An Antibody Fv on a Helix-Turn-Helix Regulator, Mutation by Mutation

Target, a helix-turn-helix transcriptional regulator from Thioalkalivibrio (possibly one domain of it): MPDNVQDPVYLSERDIARRYGVHPKTPWYWLKSSDFPEPVRLGPRCTRWRLEDLQAWEARRAGGTE
Starting design, an antibody Fv with its heavy and light variable domains: VH: EVQLQQSGAELVRAGSSVKMSCKASGYTFTDKSINWVKQRPGQGLEWIGYIKPRNGYTKYNEKFKGKTTLTVDKSSSTAYMQLRSLTSEDSAVYFCARLGNYSYYGDSGYWGQGTTLTVSS VL: DISMTQGTSSLSARLGDRVTISCRASQDIKKFLNWYQQKPDGTVSLLIYYTSRLHSGVPSRFSGSGSGTDYSLTISTLEQEDIATYFCQQTFKYPPTFGGGTKLEIK

The two are predicted to dock like this:
């Protein structure tokens, strides 16, 4: 059952690469090796990350304690 | 509908190990982390850790490192928690849950019914 | 670890009362705060996430508010089915930690 949320912004791996200055494969590596947010599957070939999840991950890193 | 069905109550001797299960249904198992939470009377709730079913990645509360092992079986959509070297402090109800530590759109809303563990001397 | 304090462990109120349950974090948690309800039979469910957003199917009499370190859950008009223990949880840093719970009873 999908969550009842406001219209979320979804980012592709290319959007993430641009956002963090990394290779488009890096988000997939981060999924395997860290607490990087899980993506959402929007369709058979359409897997995206919720911007709000990425912002939460960023906020935790910016806090300097983890 | 999303369901997390946990294994039945356990009565075990101190010093032994136990492995309990959490069977997921109603969604794609590999899409969401499975978290485990301990509840003792008067002690509230403690997060134990999570496992990502897609690749087996785990994160543990430091307090439970060495005590617990989290695993999954993707073919049966089942997550497992093993507790070792049991003591009376391990007597509790244990929940599996989908907890959204990053998804504050409400992905956190599906808890199993709990497994009661009683450790006897 | 971020400690979460619910200052009231037990609360009695009458049907129809407005009830407010408080939760305080040991540091700023940037509104990453959830509320859970545990019914007497042990069943746990999510009520509110990200401070103020109602989970699907939760009655509108429930609301949440707060920022920084201070958060609250409000039941505008207490009903019999609201007999439960209420837990806050921060999701800002690992380990995610829970408050000690507030047991709500109807007198």

Every structure and every verdict below was computed by a model; none of it was measured in the lab. Residues are numbered sequentially along each chain.

The site is strongly charged. Target helices supply W28, L31, K32 and S33 on one side, and E52, D53, A56, A59, R60 and G63 on another. Between them lie R41, R50 and a loop running through S34, D35, F36, P37, E38 and P39, with P8 near the target's start. In the starting model, heavy-chain K52 and R54 paired with target E38, heavy-chain D107 with R50, and light-chain R53 with E52. Heavy-chain Y57, Y102, Y104 and Y105 and light-chain F32, F92 and Y94 added aromatic contacts. The starting design was the first reference, and a mutant replaced it only when predicted to be better.

1. The first mutant carried two heavy-chain mutations: D to E at position 31 and Y to M at position 104. D31, in CDR-H1, had only come near target E38 and R41, while Y104, in CDR-H3, had rested against E52. The mutant was computed to be far more favorable than the starting design and became the reference. E31 now formed a salt bridge with R41. M104 touched A56 as well as E52, and its backbone hydrogen-bonded to D53. Methionine's nonpolar side chain probably suits A56, but the two mutations were made together, so their shares are unknown.

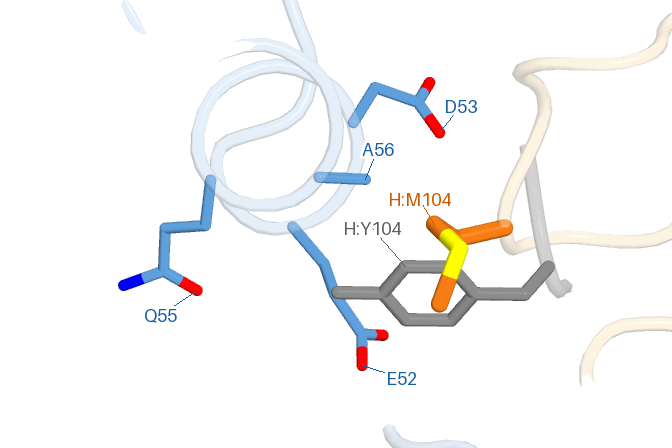
Heavy-chain Y to M at position 104, near target E52, D53, Q55 and A56; the old side chain is gray, the new one orange and the target blue. In every panel, a dashed line is a polar contact in that particular model; the discussion ignores those that don't recur across predictions.

2. Next came R to N at position 53 of the light chain, in CDR-L2. In the reference, R53 lay against target V5 and formed a salt bridge with E52. The mutant is expected to be a far weaker binder, so the reference stayed. The model could not place the new side chain with confidence, which leaves no new contacts to describe. A likely reason is that asparagine carries no charge to pair with E52.

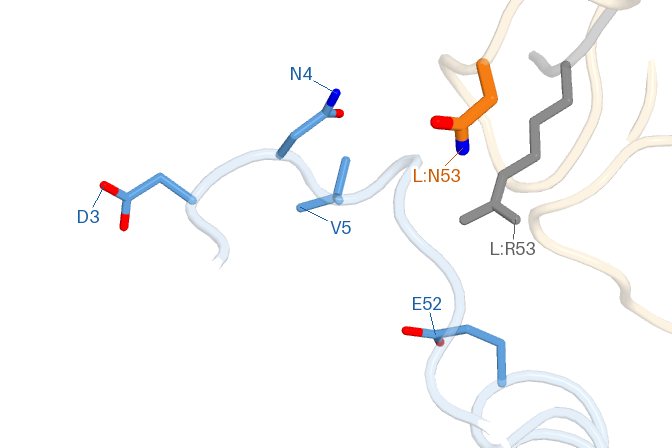
Light-chain R to N at position 53, with target D3, N4, V5 and E52.

3. The same light-chain position then received R to H, replacing the same contacts with V5 and E52. This mutant, too, was computed to be far less favorable, and the reference was kept. Again the placement was too uncertain to read contacts from. Histidine is mostly uncharged at neutral pH, so it was probably a poor stand-in for arginine opposite E52.

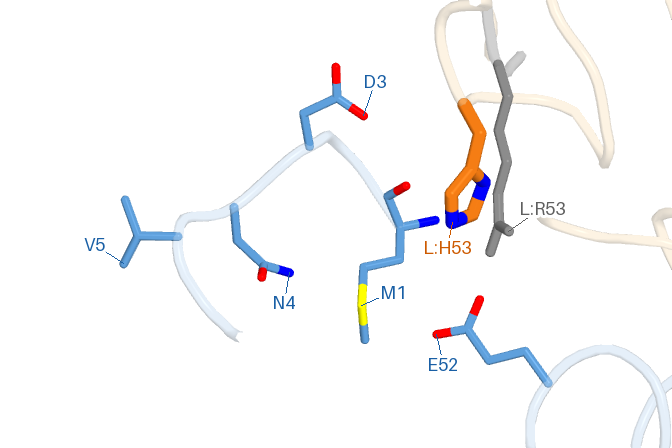
Light-chain R to H at position 53, with target M1, D3, N4, V5 and E52.

4. In CDR-H2, the heavy chain was changed from K to R at position 52. K52's side chain had hydrogen-bonded to the backbone of target L31 and S34 and formed a salt bridge with E38. The mutant is expected to be a stronger binder than the reference, and took its place. R52 kept all of those contacts, added a hydrogen bond to the backbone of F36, and packed against L31 and E38. The salt bridge between heavy-chain E31 and R41 disappeared. Arginine keeps lysine's positive charge but can form more hydrogen bonds, which probably helped.

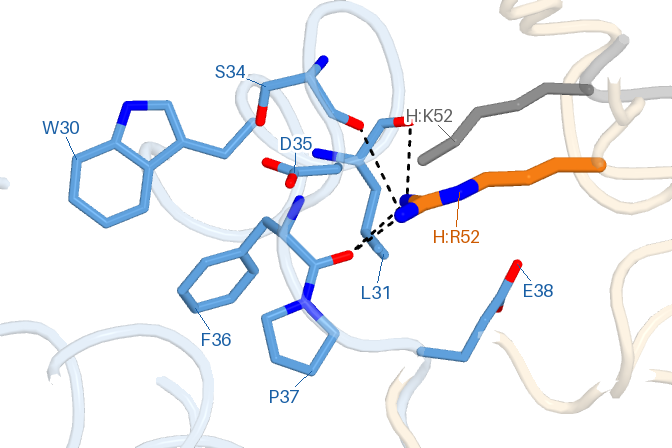
Heavy-chain K to R at position 52, with target W30, L31, S34, D35, F36, P37 and E38.

5. The heavy chain was mutated from S to A at position 103, in CDR-H3, where S103 had hydrogen-bonded to target R50. The mutant was computed to be less favorable, and the reference did not change. A103 had no lasting contact with the target. Nearby, M104 lost its packing on A56 and its backbone hydrogen bond to D53, although E31 regained its salt bridge with R41. Alanine has no hydroxyl group, so the lost bond to R50 is a plausible cause.

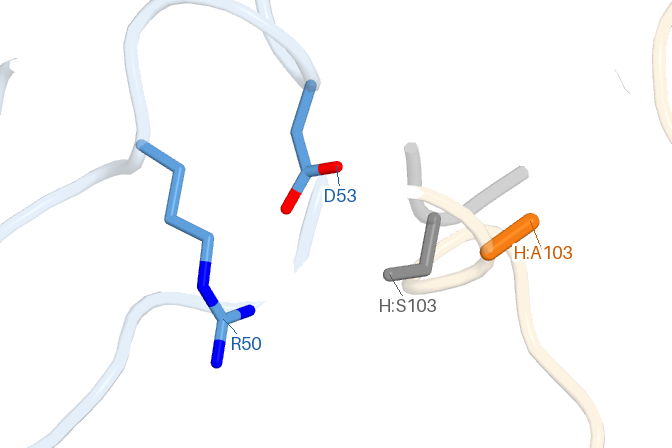
Heavy-chain S to A at position 103, with target R50 and D53.

6. On the light chain, S became T at position 52 in CDR-L2. S52 had been only marginally in touch with target D3. The mutant was computed to be about as favorable as the reference, which was retained. T52 made no lasting contact, and light-chain F92 no longer packed on G63. With so little contact there at the outset, a small change in size probably had little to act on.

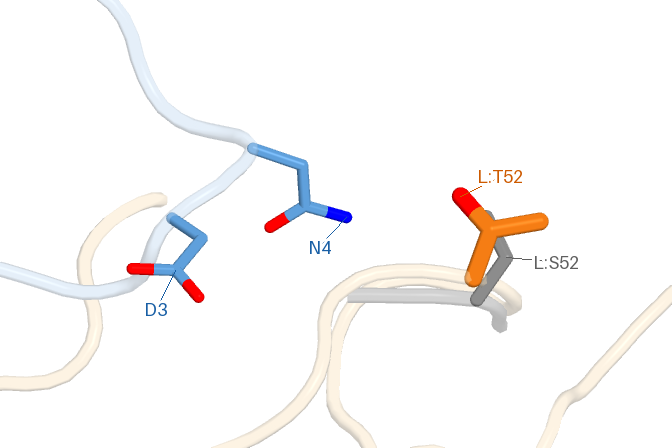
Light-chain S to T at position 52, with target D3 and N4.

7. Two CDR-H3 mutations were then combined on the heavy chain: Y to R at position 105 and D to E at position 107. Y105 had spread over target V5, P8, R50, E52 and D53, and D107 had formed a salt bridge with R50. The mutant is expected to be a far weaker binder, so the reference held. R105 formed a salt bridge with E52 and touched A56, but E107 made no lasting contact. S103 also lost its hydrogen bond to R50. The new charge pair apparently did not make up for the lost contacts, though the pair of mutations cannot be untangled.

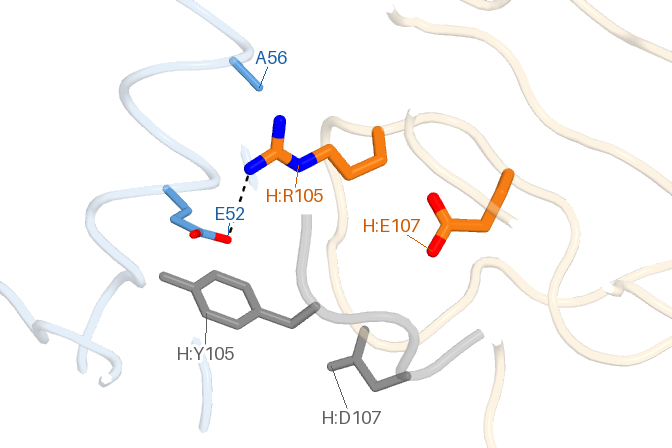
Heavy-chain Y to R at position 105 and D to E at position 107, near target E52 and A56, with the old binder laid onto the new pose.

8. Position 105 of the heavy chain was also changed from Y to L on its own, again replacing the tyrosine that reached V5, P8, R50, E52 and D53. This mutant was computed to be less favorable, and the reference stayed. L105 packed only on R60. The hydrogen bond from S103 to R50 and the one from M104's backbone to D53 were both lost. Leucine is smaller than tyrosine and has no aromatic ring, so it probably could not cover the same surface.

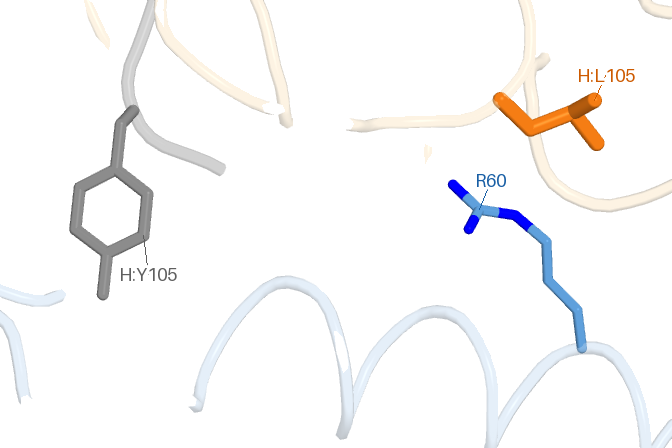
Heavy-chain Y to L at position 105, near target R60, with the old binder laid onto the new pose.

9. In CDR-L3, the light chain was changed from F to Q at position 92. F92 had packed on target R60 and G63. The mutant is expected to bind about as well as the reference, which was not replaced. Q92 stayed only loosely near R60. Meanwhile, light-chain T91 gained a hydrogen bond to R60, and heavy-chain Y102 packed on D35. These gains may have offset the lost aromatic contact.

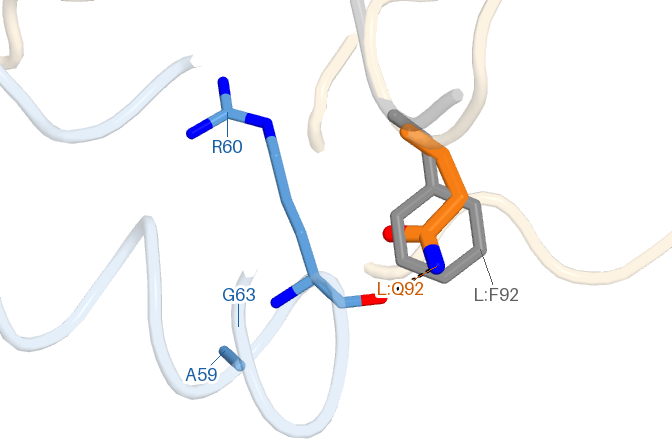
Light-chain F to Q at position 92, with target A59, R60 and G63.

10. The heavy chain was mutated from Y to I at position 57, in CDR-H2, where Y57 had packed on target K32, S33 and S34. The mutant was computed to be far less favorable, leaving the reference in place. I57 still touched S33 and S34 but not K32. Contacts from R52 to L31, R54 to P39 and light-chain Y94 to D35 were lost as well. Isoleucine is smaller and has no aromatic ring, which may explain the lost contact with K32, but perhaps not the full size of the drop.

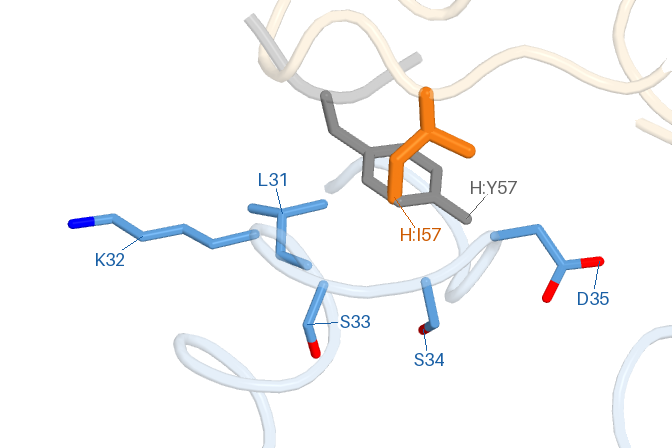
Heavy-chain Y to I at position 57, with target L31, K32, S33, S34 and D35.

11. One mutation was made in each chain: D to E at heavy-chain position 107 and F to L at light-chain position 32, in CDR-L1. D107 had paired with target R50, and F32 had packed on A56, A59 and R60. The mutant is expected to be a far weaker binder, and the reference was kept. E107 preserved the salt bridge with R50, whereas L32 had no lasting contact. Losing the larger aromatic side chain probably hurt, but a contribution from position 107 cannot be excluded.

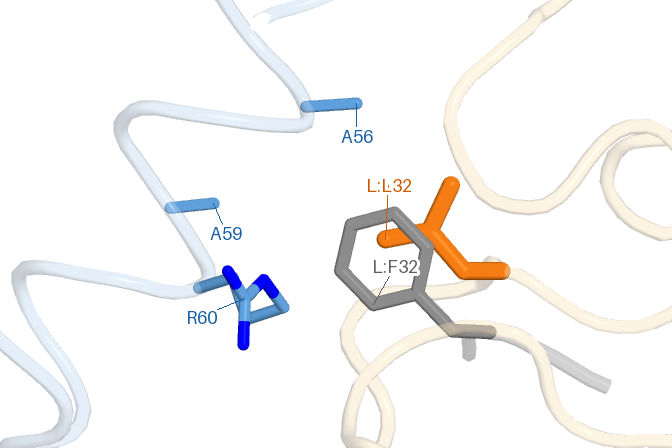
Light-chain F to L at position 32, with target A56, A59 and R60.

12. The light chain was changed from Y to H at position 94, in CDR-L3, where Y94 had packed on target D35. The mutant was computed to be more favorable than the reference and replaced it. H94 itself made no lasting contact. Instead, heavy-chain Y50 hydrogen-bonded to D35, and heavy-chain K59 packed on D35 and formed a salt bridge with it. A positively charged lysine is a natural partner for an aspartate, so this exchange probably accounts for some of the gain.

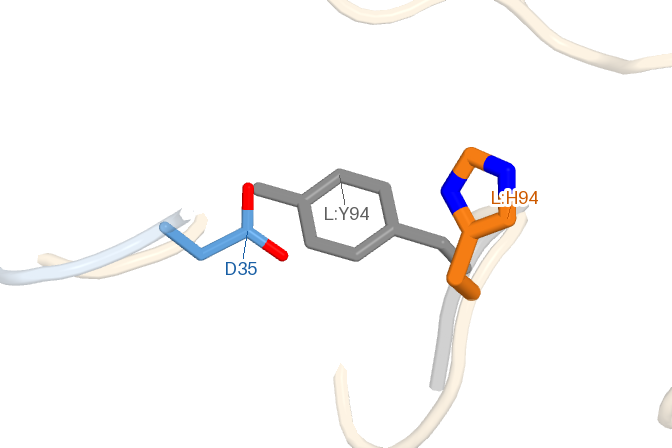
Light-chain Y to H at position 94, with target D35.

13. The heavy chain was mutated from D to P at position 107, again replacing the partner of target R50. The mutant is expected to be a far weaker binder, so the reference was unchanged. P107 had no lasting contact. Farther away, Y50 lost its hydrogen bond to D35, and K59 no longer packed there. Proline has no charge to offer R50, which is a likely part of the loss.

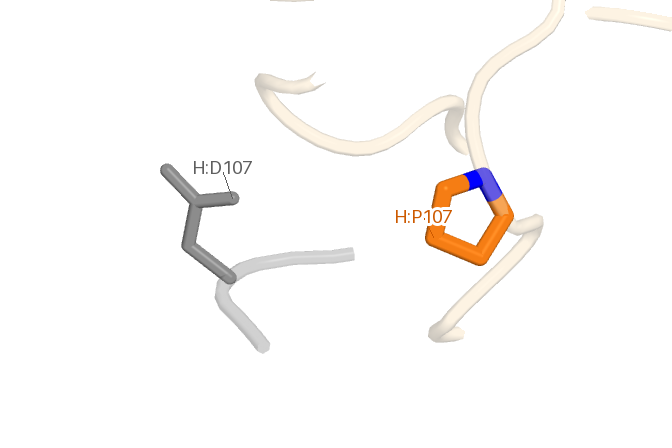
Heavy-chain D to P at position 107, with the old binder laid onto the new pose and no target residue close enough to be drawn.

14. In CDR-H2, the heavy chain was changed from N to S at position 55. N55's side chain had hydrogen-bonded to the backbone of target L31 and packed on K32. The mutant was computed to be less favorable, and the reference remained. S55 still packed on K32 but lost the bond to L31. Heavy-chain S33 gained hydrogen bonds to E38, while R52 lost its bond to the backbone of S34 and its packing on E38. Serine's shorter side chain may simply not have reached as far.

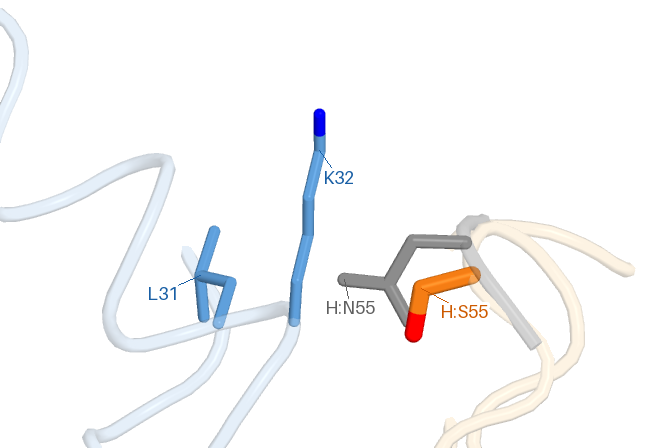
Heavy-chain N to S at position 55, with target L31 and K32.

15. The heavy chain was then mutated from R to Y at position 54. R54 had formed a salt bridge with target E38 and packed on P39. The mutant is expected to be a weaker binder, and the reference stood. Y54 packed on W28 instead, and heavy-chain S33 gained hydrogen bonds to E38. Tyrosine has no positive charge to pair with E38, and the new contacts apparently did not compensate.

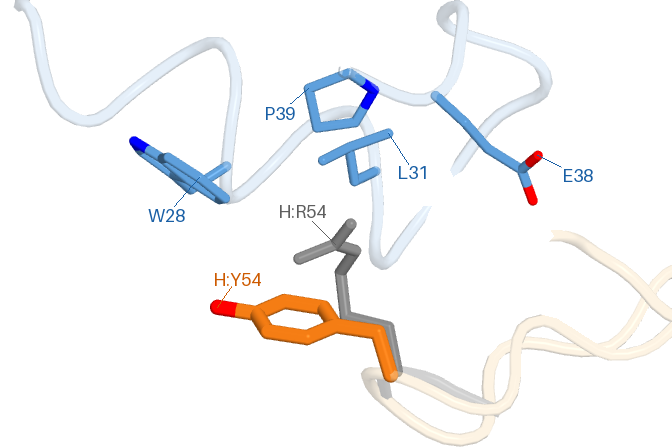
Heavy-chain R to Y at position 54, with target W28, L31, E38 and P39.

16. Two light-chain mutations were combined: Y to L at position 49, in the framework, and T to K at position 91, in CDR-L3. Y49 had made no lasting contact, while T91 had hydrogen-bonded to target R60 through both its backbone and its side chain. The mutant was computed to be far less favorable, so the reference was kept. Neither new side chain was placed with confidence. Lysine may have been repelled by the like-charged R60, but the effect of each mutation remains unknown.

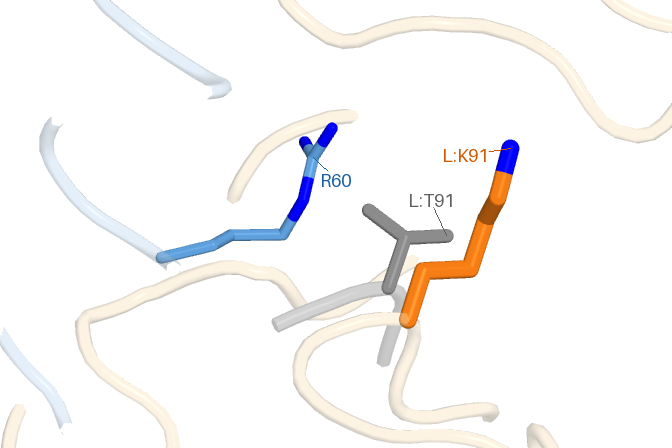
Light-chain T to K at position 91, with target R60.

17. The heavy chain was changed from Y to K at position 102, in CDR-H3. Y102 had hydrogen-bonded to target D35 and packed on both D35 and R60. The mutant is expected to be a far weaker binder, and did not displace the reference. K102 formed a salt bridge with E52 instead, while Y50 and K59 lost their contacts with D35. Lysine has no aromatic ring and shares R60's positive charge, so it was probably a poor substitute beside that residue.

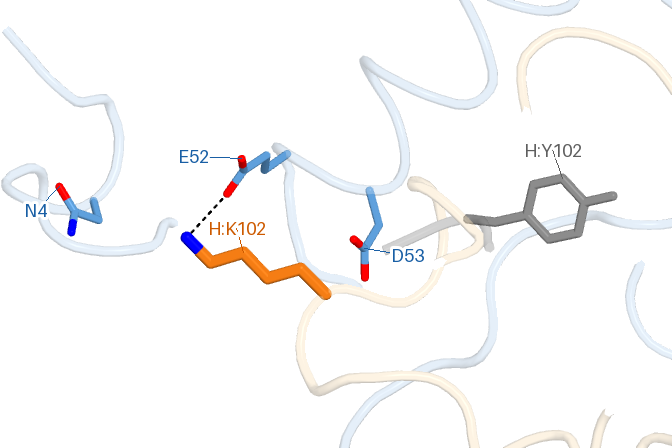
Heavy-chain Y to K at position 102, near target N4, E52 and D53, with the old binder laid onto the new pose.

The overall best was therefore the mutant from trial 12, with heavy-chain E31, R52 and M104 and light-chain H94. It is predicted to be a far stronger binder than the starting design, and the model was confident in its interface.

Final design: VH: EVQLQQSGAELVRAGSSVKMSCKASGYTFTEKSINWVKQRPGQGLEWIGYIRPRNGYTKYNEKFKGKTTLTVDKSSSTAYMQLRSLTSEDSAVYFCARLGNYSMYGDSGYWGQGTTLTVSS VL: DISMTQGTSSLSARLGDRVTISCRASQDIKKFLNWYQQKPDGTVSLLIYYTSRLHSGVPSRFSGSGSGTDYSLTISTLEQEDIATYFCQQTFKHPPTFGGGTKLEIK

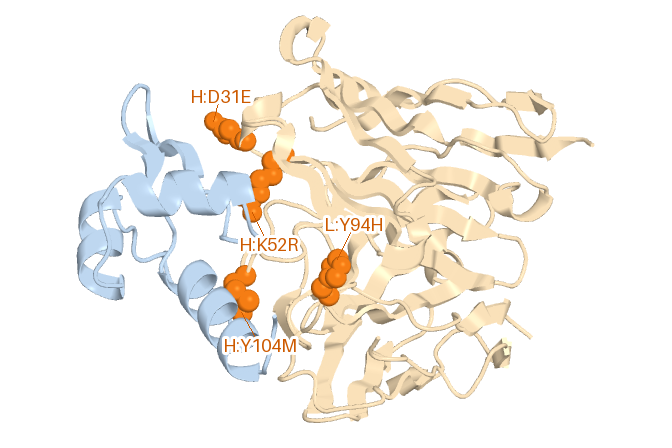
The whole final complex, with the target pale blue, the binder pale orange and the side chains that differ from the start shown as orange spheres.

What this target wants from a binder, as far as the predictions go, is charge matched residue by residue, with aromatic side chains in between. Around E38, they favor arginine at heavy-chain positions 52 and 54. Light-chain position 53 also favors arginine, facing E52; neither asparagine nor histidine could replace it. R50 favors aspartate at heavy-chain position 107 and serine at 103. Glutamate at 107 was tried only alongside other mutations, so its own effect is unsettled.

The predictions favor tyrosine at heavy-chain positions 57, 102 and 105, and asparagine at 55. Phenylalanine at light-chain position 32 looks useful, though its replacement was also tested only in a pair. Methionine at heavy-chain position 104 belonged to a much improved design, but shares that credit with E31, whose salt bridge with R41 was absent from the final model. D35 seems better served by heavy-chain Y50, K59 and Y102 than by a tyrosine at light-chain position 94.

Light-chain positions 52 and 92 tolerated the single changes tried there, so they look like places with some freedom. The main things to avoid are removing a charge that faces an opposite one, trimming the central tyrosines, and placing a lysine beside R60. A new salt bridge is no guarantee either: those gained by R105 and K102 came in mutants predicted to be far weaker.